# Fitting a nanobody to the TipAS antibiotic-recognition domain

The surface this nanobody covers is a set of helices and connecting loops, where aromatic and aliphatic side chains mix with acidic ones. It belongs to a TipAS antibiotic-recognition domain-containing protein from Bacillales.

Target sequence: MTEQNMFKGLNKEQWQEQLNEQNEYLRENYQYEIPVDDINSEELDESARESQEFMGKMAFALKEGWGVDDERVKHLISDHINFINDHIMELDAKGFVESTWFFVNDEFHKNMLEEQQIGLSYYLYTASVHYAQ

Starting nanobody: QVQLQESGGGLVQAGGSLRLSCAASGSIFIGGAMGWYRQAPGKEREFVATIFPGGYTLYADSVKGRFTISRDNAKNTVYLQMNSLKPEDTAVYYCAVRVIINDFGIIIPAYWGQGTQVTVSS

All structures and binding changes here are computed, not measured. Numbering runs sequentially along each chain, without an antibody scheme. Each variant mutates the parent sequence, meaning the best binder so far, and is compared with it.

## 1. Ser27 to Tyr, Tyr56 to His

Is this variant expected to keep, gain or lose binding?

Result: It is likely to lose a great deal, so the parent sequence stays.

In the parent, Ser27 in CDR1 rests against target Gln31. Tyr56 in CDR2 hydrogen-bonds to target Asp92 and lies across Lys94, Gly95 and Glu98. The smaller histidine may cover that patch poorly, but the variant cannot be placed reliably, and either mutation could be responsible.

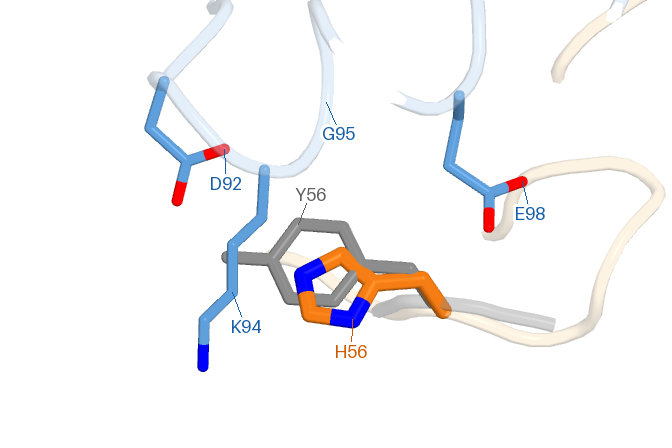
Tyr56 to His, overlaid on the parent's pose, with the old side chain gray, the new one orange, and target Asp92, Lys94, Gly95 and Glu98 blue. Only one of the repeated predictions is pictured each time, with dashes for its possible hydrogen bonds; the text follows the consensus of the predictions, so the two can differ.

## 2. Ala33 to Ile

If the binder carries this CDR1 mutation, does binding get stronger?

Result: Yes, it is predicted to strengthen, and Ile33 is carried forward.

Both side chains only graze target Met89. Elsewhere, binder Ile100 gains contact with target Phe102 and a backbone hydrogen bond to His109, while binder Phe52 leaves target Met89. The added bulk may help indirectly, by repositioning neighbouring loops.

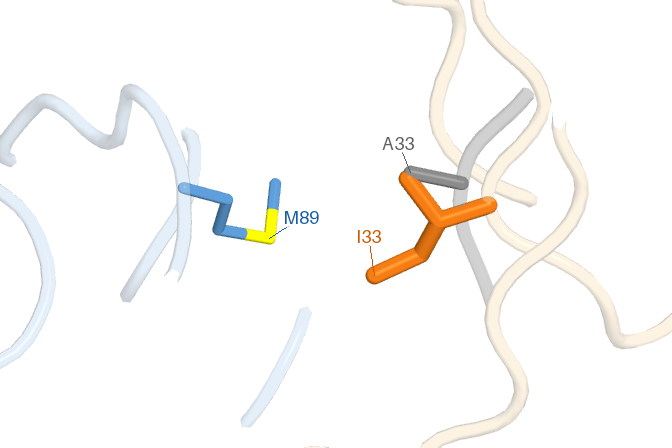
Ala33 to Ile beside target Met89.

## 3. Gly31 to Ile, Arg98 to Tyr

How does this pair affect binding strength?

Result: Predicted strength increases, and both mutations are kept.

In CDR1, Ile31 settles against target Tyr30 and Phe102, which glycine hardly reaches. In CDR3, Tyr98 keeps arginine's contact with target Met89 but gives up its hydrogen bond to the Ile88 backbone. New backbone hydrogen bonds join binder Ser27 to target Tyr30 and binder Ile100 to target Gln22. Covering the aromatic patch plausibly helps, though neither mutation is tested alone.

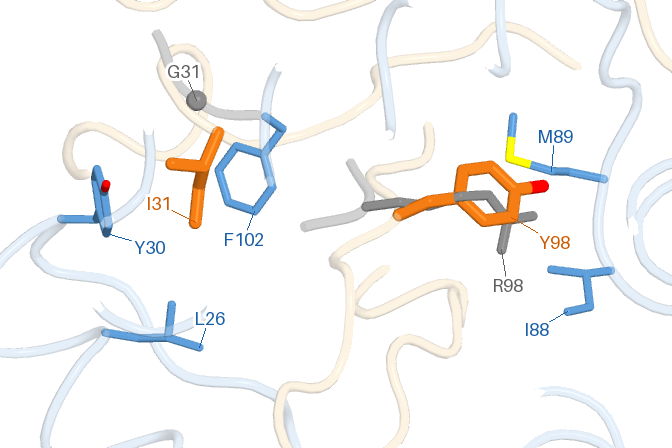
Gly31 to Ile and Arg98 to Tyr with target Tyr30, Ile88, Met89 and Phe102.

## 4. Tyr98 to His, Ala110 to Trp

With these CDR3 swaps, does the binder hold on any differently?

Result: Yes, its modelled hold weakens, and both are dropped.

His98 still meets target Met89, but with a smaller, more polar ring. Ala110 touches target Ile34, whereas tryptophan finds no lasting partner. Either change could cost nonpolar packing.

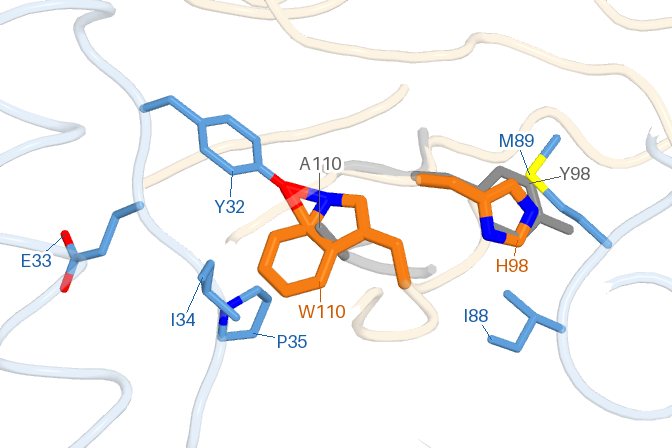
Ala110 to Trp and Tyr98 to His near target Ile34, Pro35, Ile88 and Met89.

## 5. Gly32 to Asn, Ile108 to Tyr

What do these mutations do to the interaction?

Result: They are predicted to tighten it, and both join the parent sequence.

Asn32 in CDR1 hydrogen-bonds to target Tyr32, where glycine has no consistent contact. Tyr108 in CDR3 leans on target Leu44, as isoleucine does. Binder Tyr111 also gains a hydrogen bond to the backbone of target Glu33. The new polar links may explain the gain, but the credit belongs to the pair.

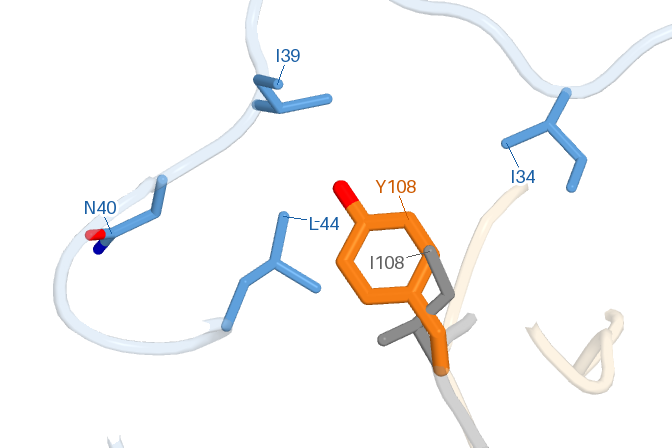
Ile108 to Tyr among target Ile34, Ile39, Asn40 and Leu44.

## 6. Tyr56 to Arg

Would this count as an affinity-maturing mutation?

Result: No, predicted affinity erodes sharply, and Tyr56 stays.

The variant has no trustworthy pose, so arginine's contacts are unknown. This time the loss traces to position 56 alone. A flexible, charged chain apparently cannot replace a ring that lies over target Gly95 and hydrogen-bonds to Asp92, even with acidic partners nearby.

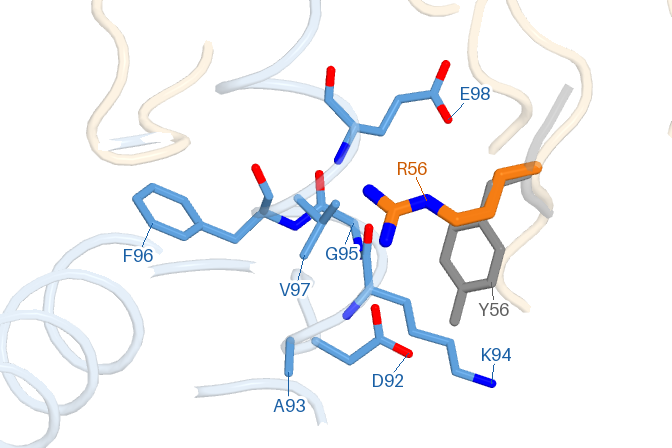
Tyr56 to Arg, overlaid on the parent's pose, with target Asp92 through Glu98.

## 7. Asn102 to Gly

Should we expect this CDR3 variant to keep, gain or lose binding?

Result: It is likely to keep it, and the parent sequence stands.

Glycine gives up asparagine's packing against target Phe108 and His109, but its backbone still hydrogen-bonds to target Gln22 and now to His109 too. The main chain may matter most here.

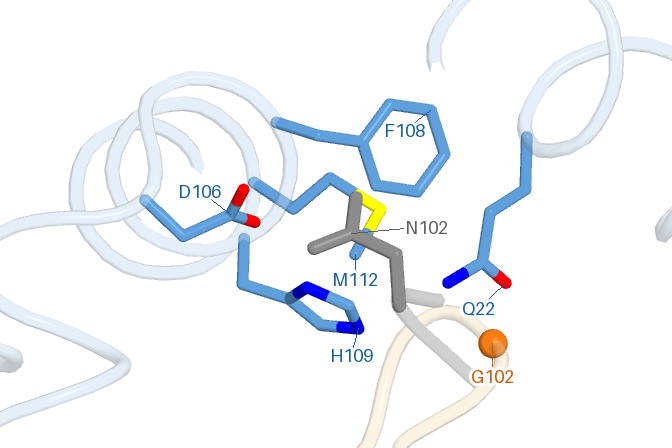
Asn102 to Gly near target Gln22, Phe108 and His109.

## 8. Phe104 to Trp, Tyr108 to Leu

Would these CDR3 mutations make binding stronger?

Result: No, it is predicted to weaken, and neither is kept.

Phe104 contacts target Ala48 and Gln52, with a backbone hydrogen bond to Ser51. Tryptophan retains only Gln52, reaching instead to target Trp15 and Gln18. Leu108 still touches target Leu44, while binder Tyr111 loses its bond to target Glu33. The larger ring may unsettle the loop, though leucine could also contribute.

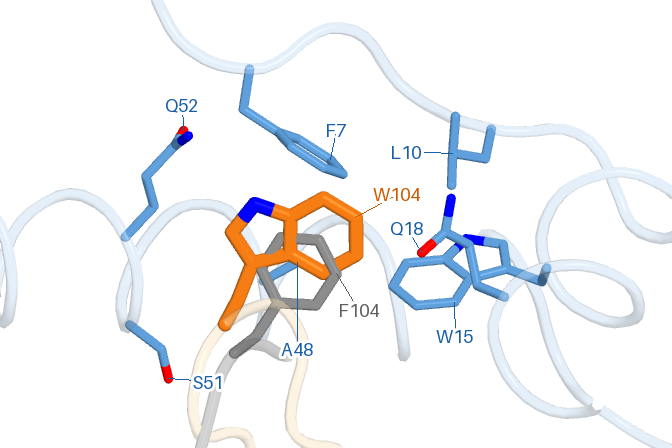
Phe104 to Trp with target Trp15, Gln18, Ala48, Ser51 and Gln52.

## 9. Gly105 to Glu, Tyr111 to Ile

What is this CDR3 pair's impact on binding strength?

Result: Computed strength is essentially unaffected, so the parent sequence remains.

Glu105 reaches target Met55, Phe103 and His109, where glycine only skims the surface. Ile111 keeps contact with target Pro35 but has no hydroxyl to bond with the Glu33 backbone. A gain and a loss may cancel, or both may be minor.

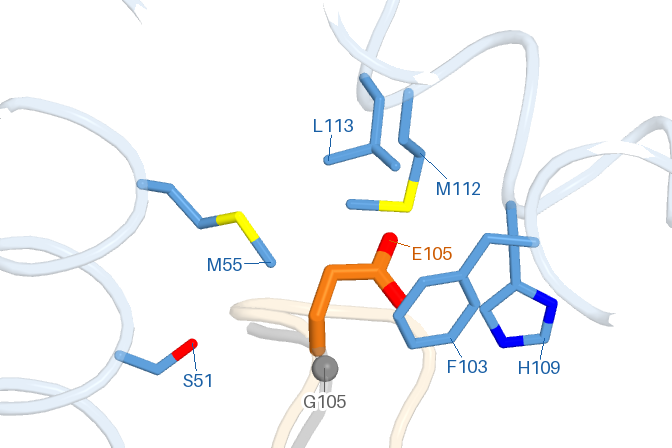
Gly105 to Glu near target Ser51, Met55, Phe103 and His109.

## 10. Asp103 to Ser, Ile107 to Val

Do these CDR3 swaps change the binder's grip?

Result: Not really; the predicted hold is similar, and neither is adopted.

Ser103 hydrogen-bonds to target Gln18, which aspartate merely brushes. The shorter Val107 keeps target Ile88 but loses Met89.

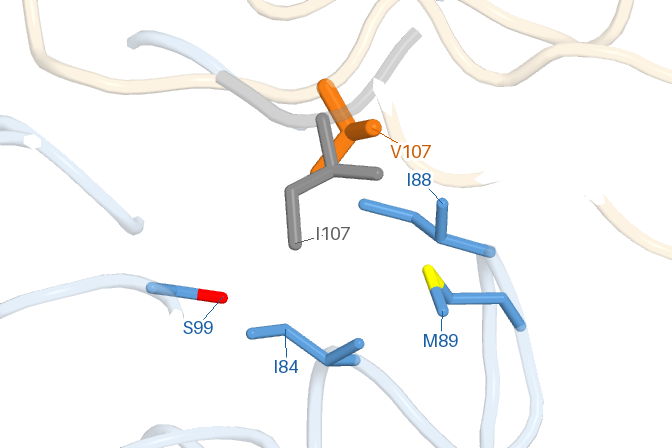
Ile107 to Val beside target Ile84, Ile88, Met89 and Ser99.

## 11. Ile101 to Val

What does this CDR3 mutation do to the interaction?

Result: Nothing notable; the modelled interaction holds, and Ile101 stays.

Both residues rest on target Leu19, so isoleucine's extra carbon seems dispensable.

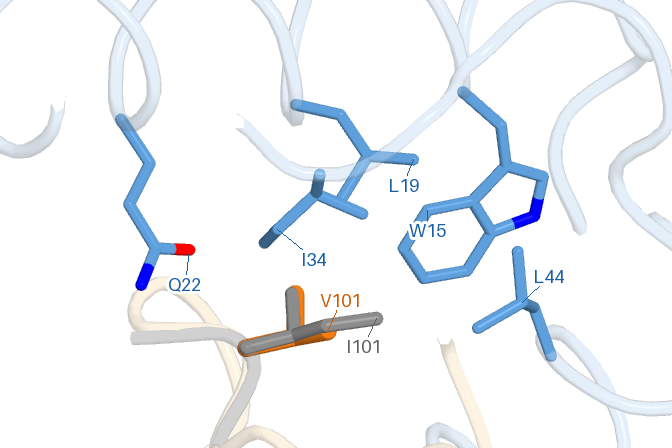
Ile101 to Val near target Trp15, Leu19 and Gln22.

## 12. Asn102 to Asp, Asp103 to Ser

Does this CDR3 pair mature affinity?

Result: No, predicted affinity stays flat, and the parent sequence is unchanged.

Asp102 retains asparagine's contacts and adds side-chain hydrogen bonds to target Gln22 and His109. Ser103 again bonds to target Gln18. The extra bonds bring no evident benefit, perhaps because these polar groups must shed water to form them.

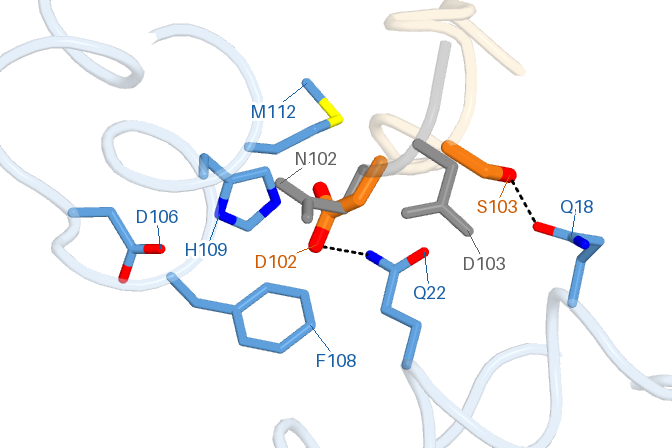
Asn102 to Asp and Asp103 to Ser with target Gln18, Gln22, Phe108 and His109.

## 13. Ile33 to Val, Phe104 to His

Is this variant likely to keep, gain or lose binding?

Result: It is expected to lose binding, and both mutations are discarded.

In CDR1, Val33 contacts target Met89, as Ile33 does in the current parent. In CDR3, His104 keeps target Ala48 and the Ser51 bond, but trades Gln52 for Phe7 and Trp15. A polar ring may suit these nonpolar neighbours poorly, though lost bulk at position 33 could also matter.

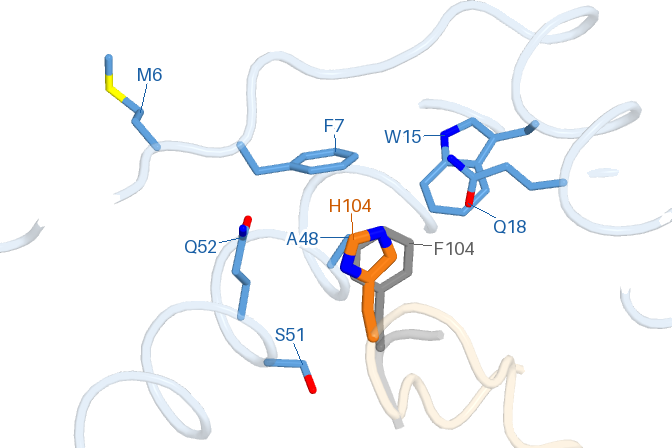
Phe104 to His with target Phe7, Trp15, Ala48, Ser51 and Gln52.

## 14. Ile106 to Val

If CDR3 carries valine here, does binding get stronger?

Result: No, predicted binding stays about the same, and Ile106 is retained.

Valine loses target Trp15 but still meets Ser47 and Ala48, suggesting that the longer reach adds little.

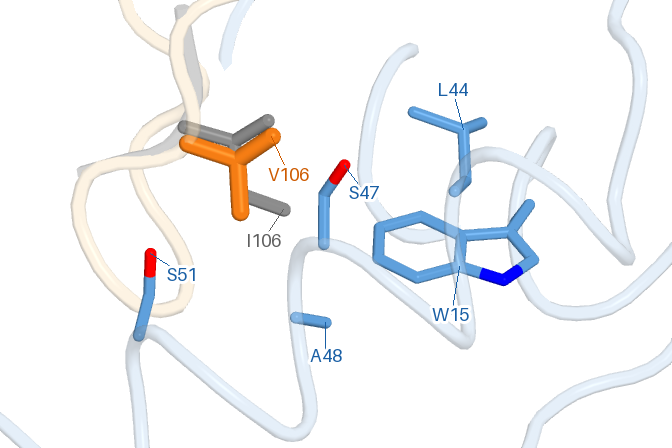
Ile106 to Val beside target Trp15, Ser47 and Ala48.

## 15. Ile28 to Val

How does this CDR1 mutation affect binding strength?

Result: Predicted strength hardly moves, and Ile28 stays.

Either branched side chain sits against target Tyr32, and the smaller apparently suffices.

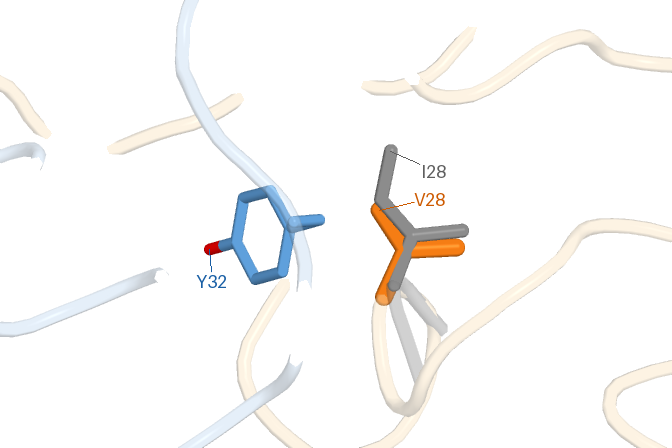
Ile28 to Val against target Tyr32.

## What this target wants

The best design is variant 5, which carries Gly31 to Ile, Gly32 to Asn, Ala33 to Ile, Arg98 to Tyr and Ile108 to Tyr. It is predicted to bind far better than the starting nanobody, with a confidently modelled interface.

Final nanobody: QVQLQESGGGLVQAGGSLRLSCAASGSIFIINIMGWYRQAPGKEREFVATIFPGGYTLYADSVKGRFTISRDNAKNTVYLQMNSLKPEDTAVYYCAVYVIINDFGIIYPAYWGQGTQVTVSS

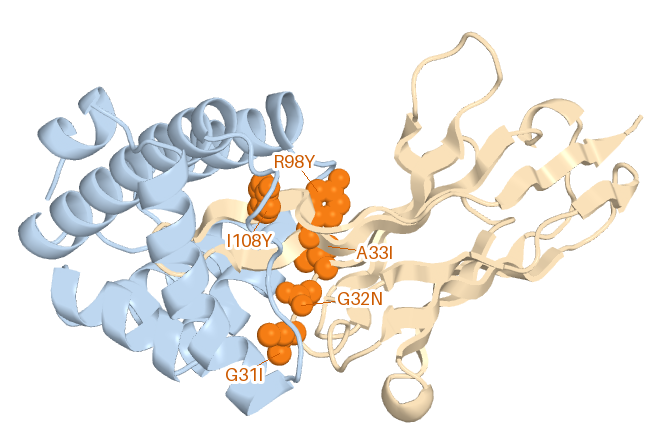
The final complex, with the target pale blue, the binder pale orange and the mutated side chains as orange spheres.

The predictions favor tyrosine at binder position 56, lying along the target from Asp92 to Glu98. In CDR1, they favor isoleucine at 33, the only gain traced to a single mutation. Gains made in pairs support a hydrophobic residue at 31 against target Tyr30 and Phe102, a hydrogen-bonding one at 32 for target Tyr32, and tyrosines at 98 and 108 against target Met89 and Leu44.

Elsewhere in CDR3, they favor keeping Phe104, although both of its replacements come with a second mutation. Binder positions 102 and 103 tolerate small or polar alternatives, and valine can stand in at 28, 101, 106 and 107.

Above all, the predictions argue against replacing Tyr56. More tentatively, they disfavor a larger or more polar ring at 104, and histidine at 98 combined with tryptophan at 110.